# Tuning an antibody against a ferric uptake regulator

The starting design was an antibody Fv, a pair of heavy and light variable domains, with no reliably predicted position on its target. That target was a ferric uptake regulator from Bacillota, a member of the Fur family of transcriptional regulators. All structures here were predicted, and every outcome was computed from their interfaces rather than measured.

Target: MTKNAAYILEIINSSECHLTAEQIYLRLKDKNRTVAQATVYNNLSALYRQGLIRKISIEGYPDRYDRILRHDHLLCRKCGKLSDVVLKDLTELLKKQVDVTMLSYDLKINYICDECLKKEQDSKDNQTPCTL

Starting design: VH: QVQLVQSGAEVKKPGASVKVSCKASGYTFDLYMIHWVRQAPGQGLEWMGWILPKFGLTNYAQKVQGRVTMTADTSTSTAYMDLRSLRSDDTAVYYCARSDLELVMDVWGQGTTVTVSS VL: DIVMTQTPLSLSVTPGQPASISCKSSQSLDVDGEPALLYWYLQKPGQPPQLLIYEVSNRASGVPDRFSGSGSGTDFTLKISRVEAEDVGIYYCMQFLLGLGTFGQGTKVEIK

This is the structural model for those sequences.
Amino acid sequence: MTKNAAYILEIINSSECHLTAEQIYLRLKDKNRTVAQATVYNNLSALYRQGLIRKISIEGYPDRYDRILRHDHLLCRKCGKLSDVVLKDLTELLKKQVDVTMLSYDLKINYICDECLKKEQDSKDNQTPCTL
Amino acid sequence: QVQLVQSGAEVKKPGASVKVSCKASGYTFDLYMIHWVRQAPGQGLEWMGWILPKFGLTNYAQKVQGRVTMTADTSTSTAYMDLRSLRSDDTAVYYCARSDLELVMDVWGQGTTVTVSS
Amino acid sequence: DIVMTQTPLSLSVTPGQPASISCKSSQSLDVDGEPALLYWYLQKPGQPPQLLIYEVSNRASGVPDRFSGSGSGTDFTLKISRVEAEDVGIYYCMQFLLGLGTFGQGTKVEIK
């Protein structure tokens, strides 16, 4: 394991939020001033290819990186808040409905969060949910 | 002098469980993955899964999903593979193997023979 | 699961002659244009497996240059330019796609 890959994996696995590559880079920069941005992207690509992290892609937003531990997500369609949810494993149910060899699945549930339901003005571009 | 030393042979009855240990030495244990690979008599290699000890991350082959649990104790540098609901076709030599993040299994244990017979 | 199919399953070779082993996957092993996580292992009689080749074509430390790997997508090949007596054993290809691994059935190599 390279030193940078280990640091990136530590950051992702110790975080309860879904970090972008830029957020990971900034956290690494605070610990290691010689880290290049290209090194961060290359390590994230490798960790994803090797199945050590998950990659969450949402239209119109940068990719986010997550722990491999199985959980699914809730996405607020008004503010973009992304939250974890633990559902029963649907693998066998989904396999019965598809004609392909299924490698994995990712479930994203769209909803409107309580904050947005209260009709408060949210700046969608300025709010990324993170518990850090 | 990286070494993986496994626990001794086991004889089990169908329906029982087995827990095989793999003690590592000569490297930083929690930063490398441990894979488990088995080989039935006269058969090929079958990958069962891996664990990354630092984070307790695991990934299991579908054939053993639900029956296997892989754990690690970083204080003793020891990985464990627990296989439940044993069947006669689980009779095999079980290997542990160390890998880096590129999934290169470069160091192997000596193997543990597990025999499941009625 | 991805199926890895090796051919031949058995190979009898005169010492000093070349050998070639094919490994085909049930689907492409390419991810984002990077080299496949495709490996070759040798298991000598009575021993655990040992690594020969990683990421398609890279020789592991201490592996002689008579061993070479190639391929992409679904088709991969291990070549031994001159088989020696110490090369006897069972050769396995192995892949990881997104962290899930599968071995081929193995190819037994013997000396005539």

Residues are numbered sequentially along each chain, not by an antibody scheme. Each mutant was made from, and compared with, the best design so far, called the reference.

## Mutant 1

The light chain received V to W at position 31 and G to K at position 99. Neither old residue had assignable contacts. The mutant scored below the reference and was dropped. It too lacked a dependable placement, leaving no contacts to explain the decline.

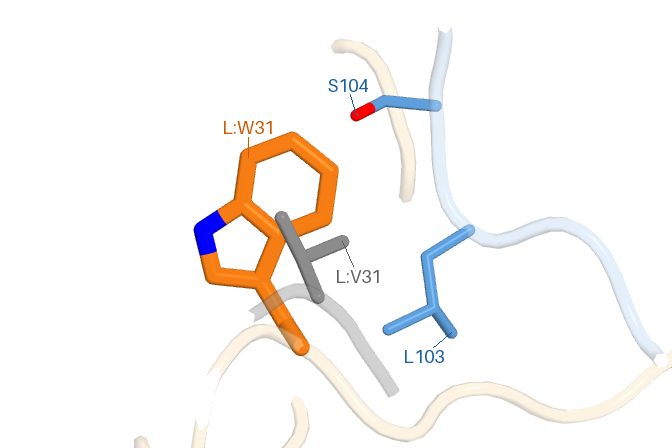
Overlay of V to W at light position 31, with the old side chain gray, the new one orange and target L103 and S104 blue. These views use one predicted model apiece and draw its polar contacts as dashes; the discussion ignores those that don't recur across predictions.

## Mutant 2

The heavy chain took F to L at position 55 and E to F at position 102, again with no known contacts. The pair was predicted to weaken binding and was set aside. The antibody's position remained uncertain, as did the cause.

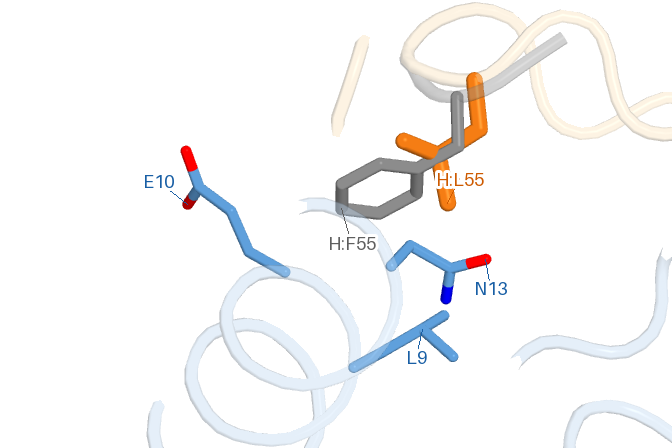
F to L at heavy position 55, with target L9, E10 and N13.

## Mutant 3

Three light-chain residues without established partners changed: G to D at position 33 and E to L at position 34 in the CDR-L1 loop, and F to H at position 96 in CDR-L3. This mutant scored above the starting design and became the reference.

The antibody now had a defined seat. Light L34 lay against S45, A46 and R49 on a target helix, while light H96 grazed R49 and light D33 made no lasting contact. Leucine can cover alanine and the hydrocarbon stem of arginine, making it a plausible contributor, although no replacement was tested alone.

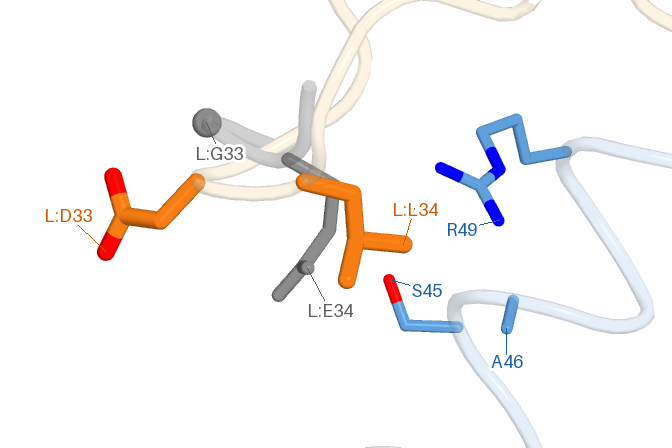
Overlay of E to L at light position 34 and G to D at light position 33, with target S45, A46 and R49.

## Mutant 4

The only replacement was L to I at position 57 in heavy CDR-H2, where leucine rested against target I68. Binding was predicted to weaken, so the reference stood. Isoleucine still met I68. Its branch nearer the backbone may have fitted less comfortably, but the contacts showed no clear cause.

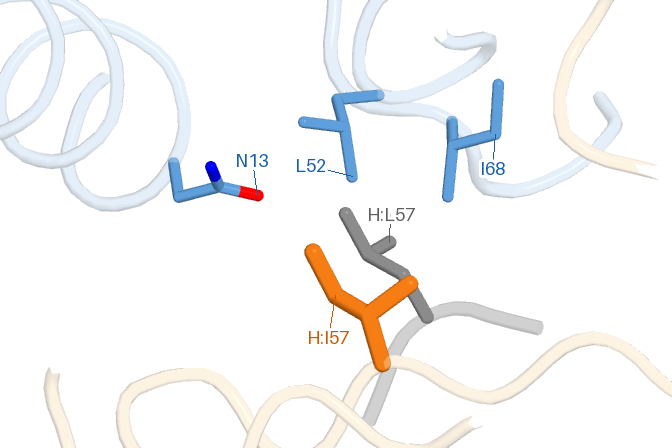
L to I at heavy position 57, with target N13, L52 and I68.

## Mutant 5

Next came G to Y at position 99 in light CDR-L3. The glycine had shared a backbone-to-backbone hydrogen bond with target Q50. The mutant scored far below the reference and was discarded. It could no longer be placed reliably, suggesting that this close approach of two backbones needed glycine's small size or flexibility.

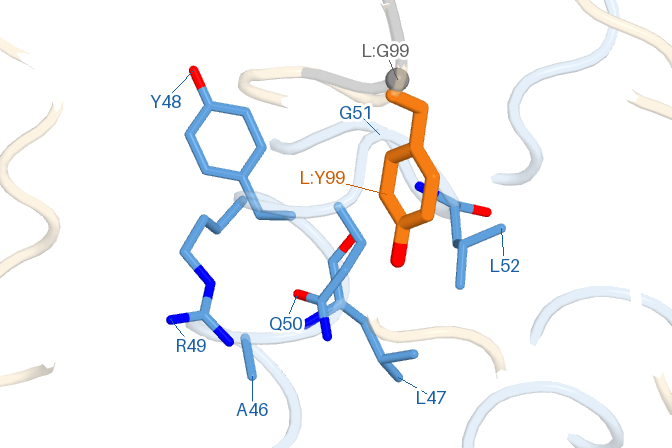
Overlay of G to Y at light position 99, with target residues A46 through L52.

## Mutant 6

Light CDR-L1 took L to D at position 34 and L to Q at position 37. The first leucine had covered target S45, A46 and R49, the second R49 and Q50. The pair was predicted to weaken binding greatly, and both leucines stayed. The mutant had no settled position. Polar side chains probably made a poorer cover for the helix, though either replacement could have been responsible.

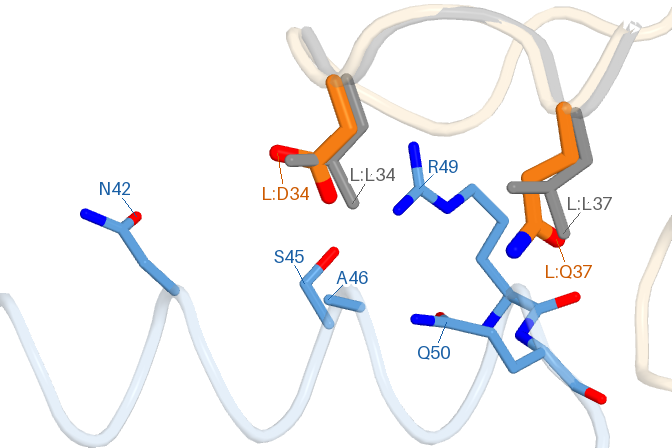
Overlay of L to D at light position 34 and L to Q at light position 37, with target S45, A46, R49 and Q50.

## Mutant 7

L to I at heavy position 57 was combined with P to E at light position 35 and L to F at light position 98. Heavy L57 had touched target I68. Both light residues had hydrogen-bonded to target R49 through their backbones, and L98 also leaned on target Y48.

The combination scored below the reference and was not kept. All those contacts survived, and light F98 added packing against R49. The heavy replacement had already been unfavorable alone, so the effect of the light replacements remained unclear.

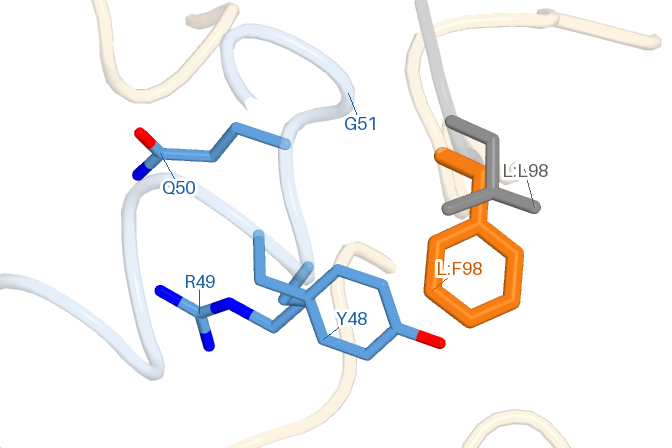
L to F at light position 98, with target Y48, R49, Q50 and G51.

## Mutant 8

This mutant paired L to F at heavy position 57 with E to W at light position 55, in CDR-L2. The leucine had contacted target I68, and the glutamate had formed a salt bridge with target R49. Predicted binding weakened, leaving the reference in place.

Heavy F57 reached target N13 as well as I68, but light W55 found no stable partner. Losing the charge pair may have outweighed the extra packing.

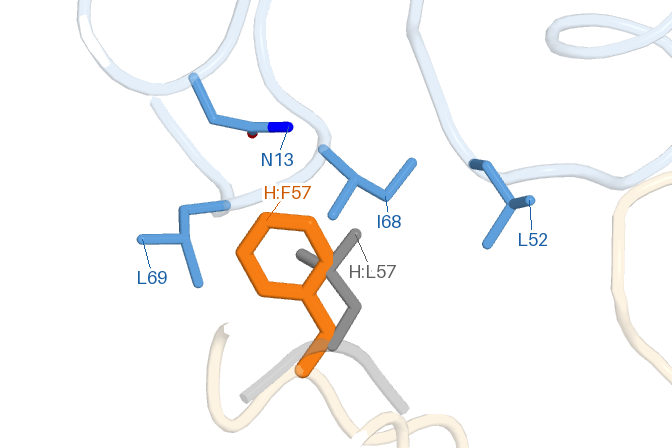
L to F at heavy position 57, with target N13, L52, I68 and L69.

## Mutant 9

Light CDR-L3 received L to D at position 97 and L to E at position 98. L97 had only brushed target R49, while L98 lay against target Y48 and bonded to the R49 backbone. The mutant scored far below the reference and was dropped.

No trustworthy placement remained. Despite the nearby arginine, two adjacent acids may have been costly to shield from water or may have distorted the loop.

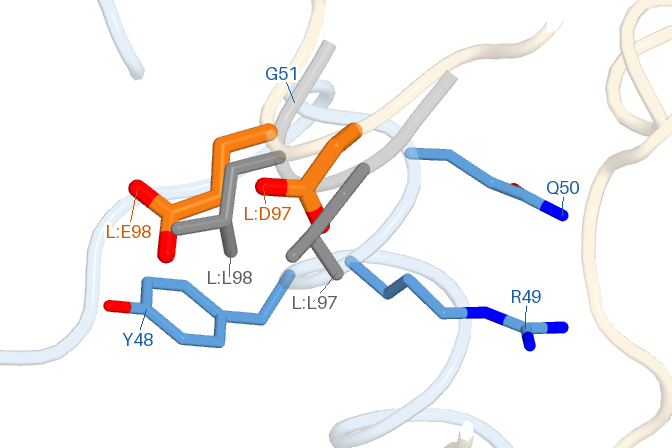
L to D at light position 97 and L to E at light position 98, with target Y48, R49, Q50 and G51.

## Mutant 10

The single replacement was L to K at position 103 in heavy CDR-H3, where leucine had rested against target Q50. It was predicted to strengthen binding, and the mutant became the reference.

The lysine itself had no persistent target contact. Elsewhere, heavy L31 gained a backbone hydrogen bond with target M1, and heavy L52 settled against target M1 and L52. Heavy F55 lost target N13, heavy L101 lost target L52, and light D32 lost its hydrogen bond to target S45. The benefit therefore seemed indirect, perhaps from a shift in how the antibody sat.

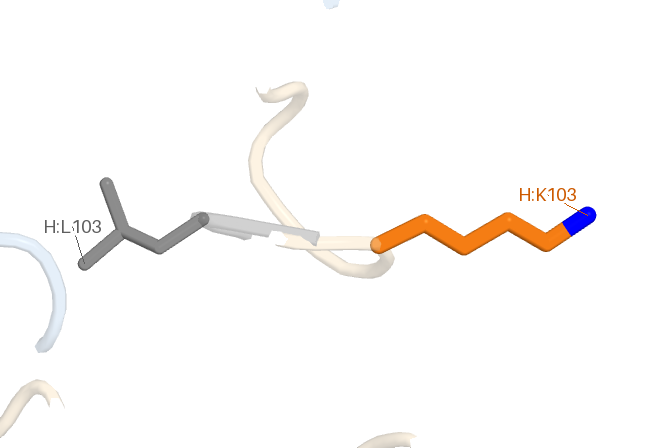
Overlay of L to K at heavy position 103, with no target residue near enough to be drawn.

## Mutant 11

Heavy CDR-H1 took Y to W at position 32, where tyrosine had skimmed target M1. The mutant scored about level with the reference, which was retained. Tryptophan made the same glancing contact, so a larger ring apparently had little to add.

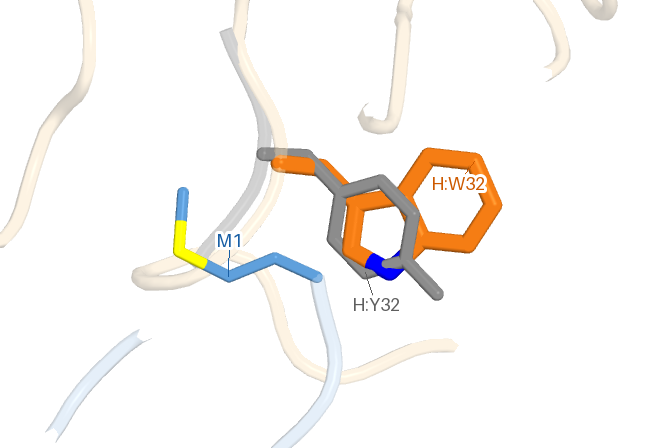
Y to W at heavy position 32, with target M1.

## Mutant 12

T to I at heavy position 58 came with Y to N at light position 39. The threonine had just reached target I68, and the tyrosine had hydrogen-bonded to target Q50. Scoring above the reference, this mutant took its place.

Neither new side chain consistently touched the target. However, heavy M33 now met target Q50, heavy D100 gained a backbone hydrogen bond to it, and heavy F55 reached target A6. Removing the bulky tyrosine may have let the heavy chain close around Q50, but the two replacements were never separated.

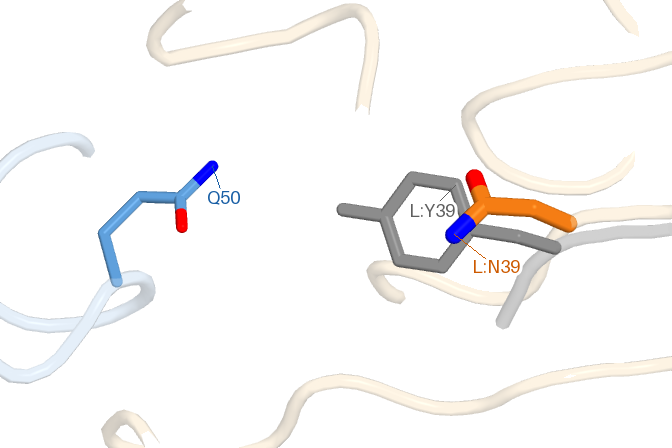
Y to N at light position 39, with target Q50.

## Mutant 13

K to L at heavy position 103 was paired with L to G at light position 34. The lysine had no regular partner, while the leucine covered target S45, A46 and R49. Binding was predicted to weaken sharply, and the reference held.

The antibody lost its defined seat. Since earlier references had been seated with heavy L103, the likelier cause was removing the light-chain side chain that covered the helix.

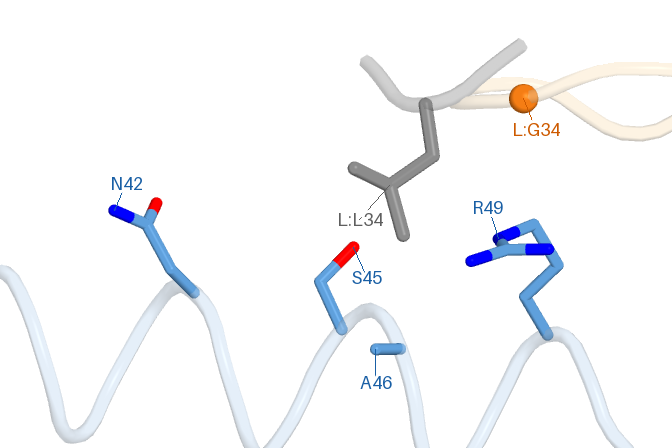
L to G at light position 34, with target N42, S45, A46 and R49.

## Mutant 14

The heavy chain took W to D at position 50 and L to W at position 57, and the light chain L to E at position 37. The old residues had contacted target L52, target I68 and the target R49–Q50 pair, respectively. This mutant scored far below the reference and was discarded.

Its position was unresolved. Two hydrophobic contacts had become charged and a third much bulkier, and any of these could have disrupted the fit.

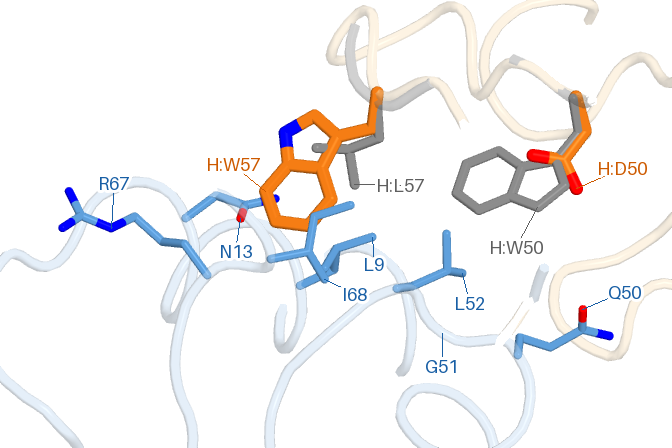
Overlay of W to D at heavy position 50 and L to W at heavy position 57, with target residues including N13, Q50, L52 and I68.

## What this target wants from a binder

The best design was mutant 12, which scored far above the start, although its predicted interface was only moderately confident. It carried light D33, L34, N39 and H96, together with heavy I58 and K103.

Final design: VH: QVQLVQSGAEVKKPGASVKVSCKASGYTFDLYMIHWVRQAPGQGLEWMGWILPKFGLINYAQKVQGRVTMTADTSTSTAYMDLRSLRSDDTAVYYCARSDLEKVMDVWGQGTTVTVSS VL: DIVMTQTPLSLSVTPGQPASISCKSSQSLDVDDLPALLNWYLQKPGQPPQLLIYEVSNRASGVPDRFSGSGSGTDFTLKISRVEAEDVGIYYCMQHLLGLGTFGQGTKVEIK

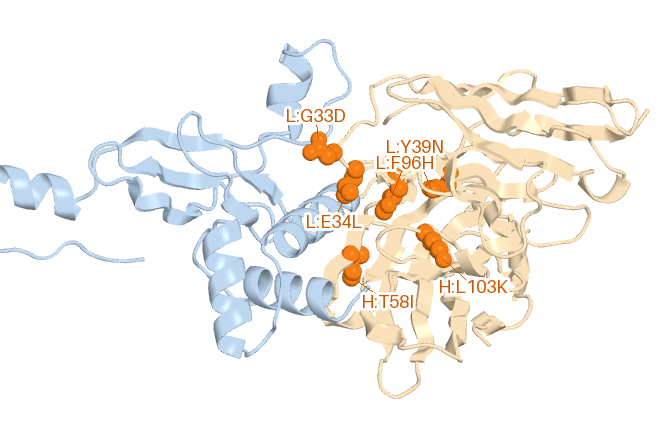
The whole final complex, with the target pale blue, the binder pale orange and side chains that differ from the start as orange spheres.

The predictions favored a grip on the helix end spanning target S45 to Q50. Light V31, L34, L37 and L98 and heavy M33 and L101 supplied its nonpolar cover. Leucine at light position 34 had the most consistent support: designs with glutamate, aspartate or glycine there all lacked a reliable placement, though each also differed elsewhere.

Polar groups were favored where they had specific partners. Light E55 formed a salt bridge with target R49, light D32 formed one with target K55, and light H96 hydrogen-bonded to target Q50. Backbone hydrogen bonds from light P35, L98 and G99 and heavy D100 and L101 also converged on R49 and Q50.

Beside this core, the heavy chain offered hydrophobic side chains: W50 against target L52, L52 against target M1 and L52, F55 against target A6, L9 and E10, and L57 against target I68. Leucine was preferred to isoleucine at heavy position 57, and lysine to leucine at heavy position 103, even without a lasting contact.

The predictions argued against bulk at light position 99. With less certainty about individual replacements, they also discouraged giving up the light E55 salt bridge or putting acidic or other polar residues at light positions 34, 37 and 98 or heavy position 50.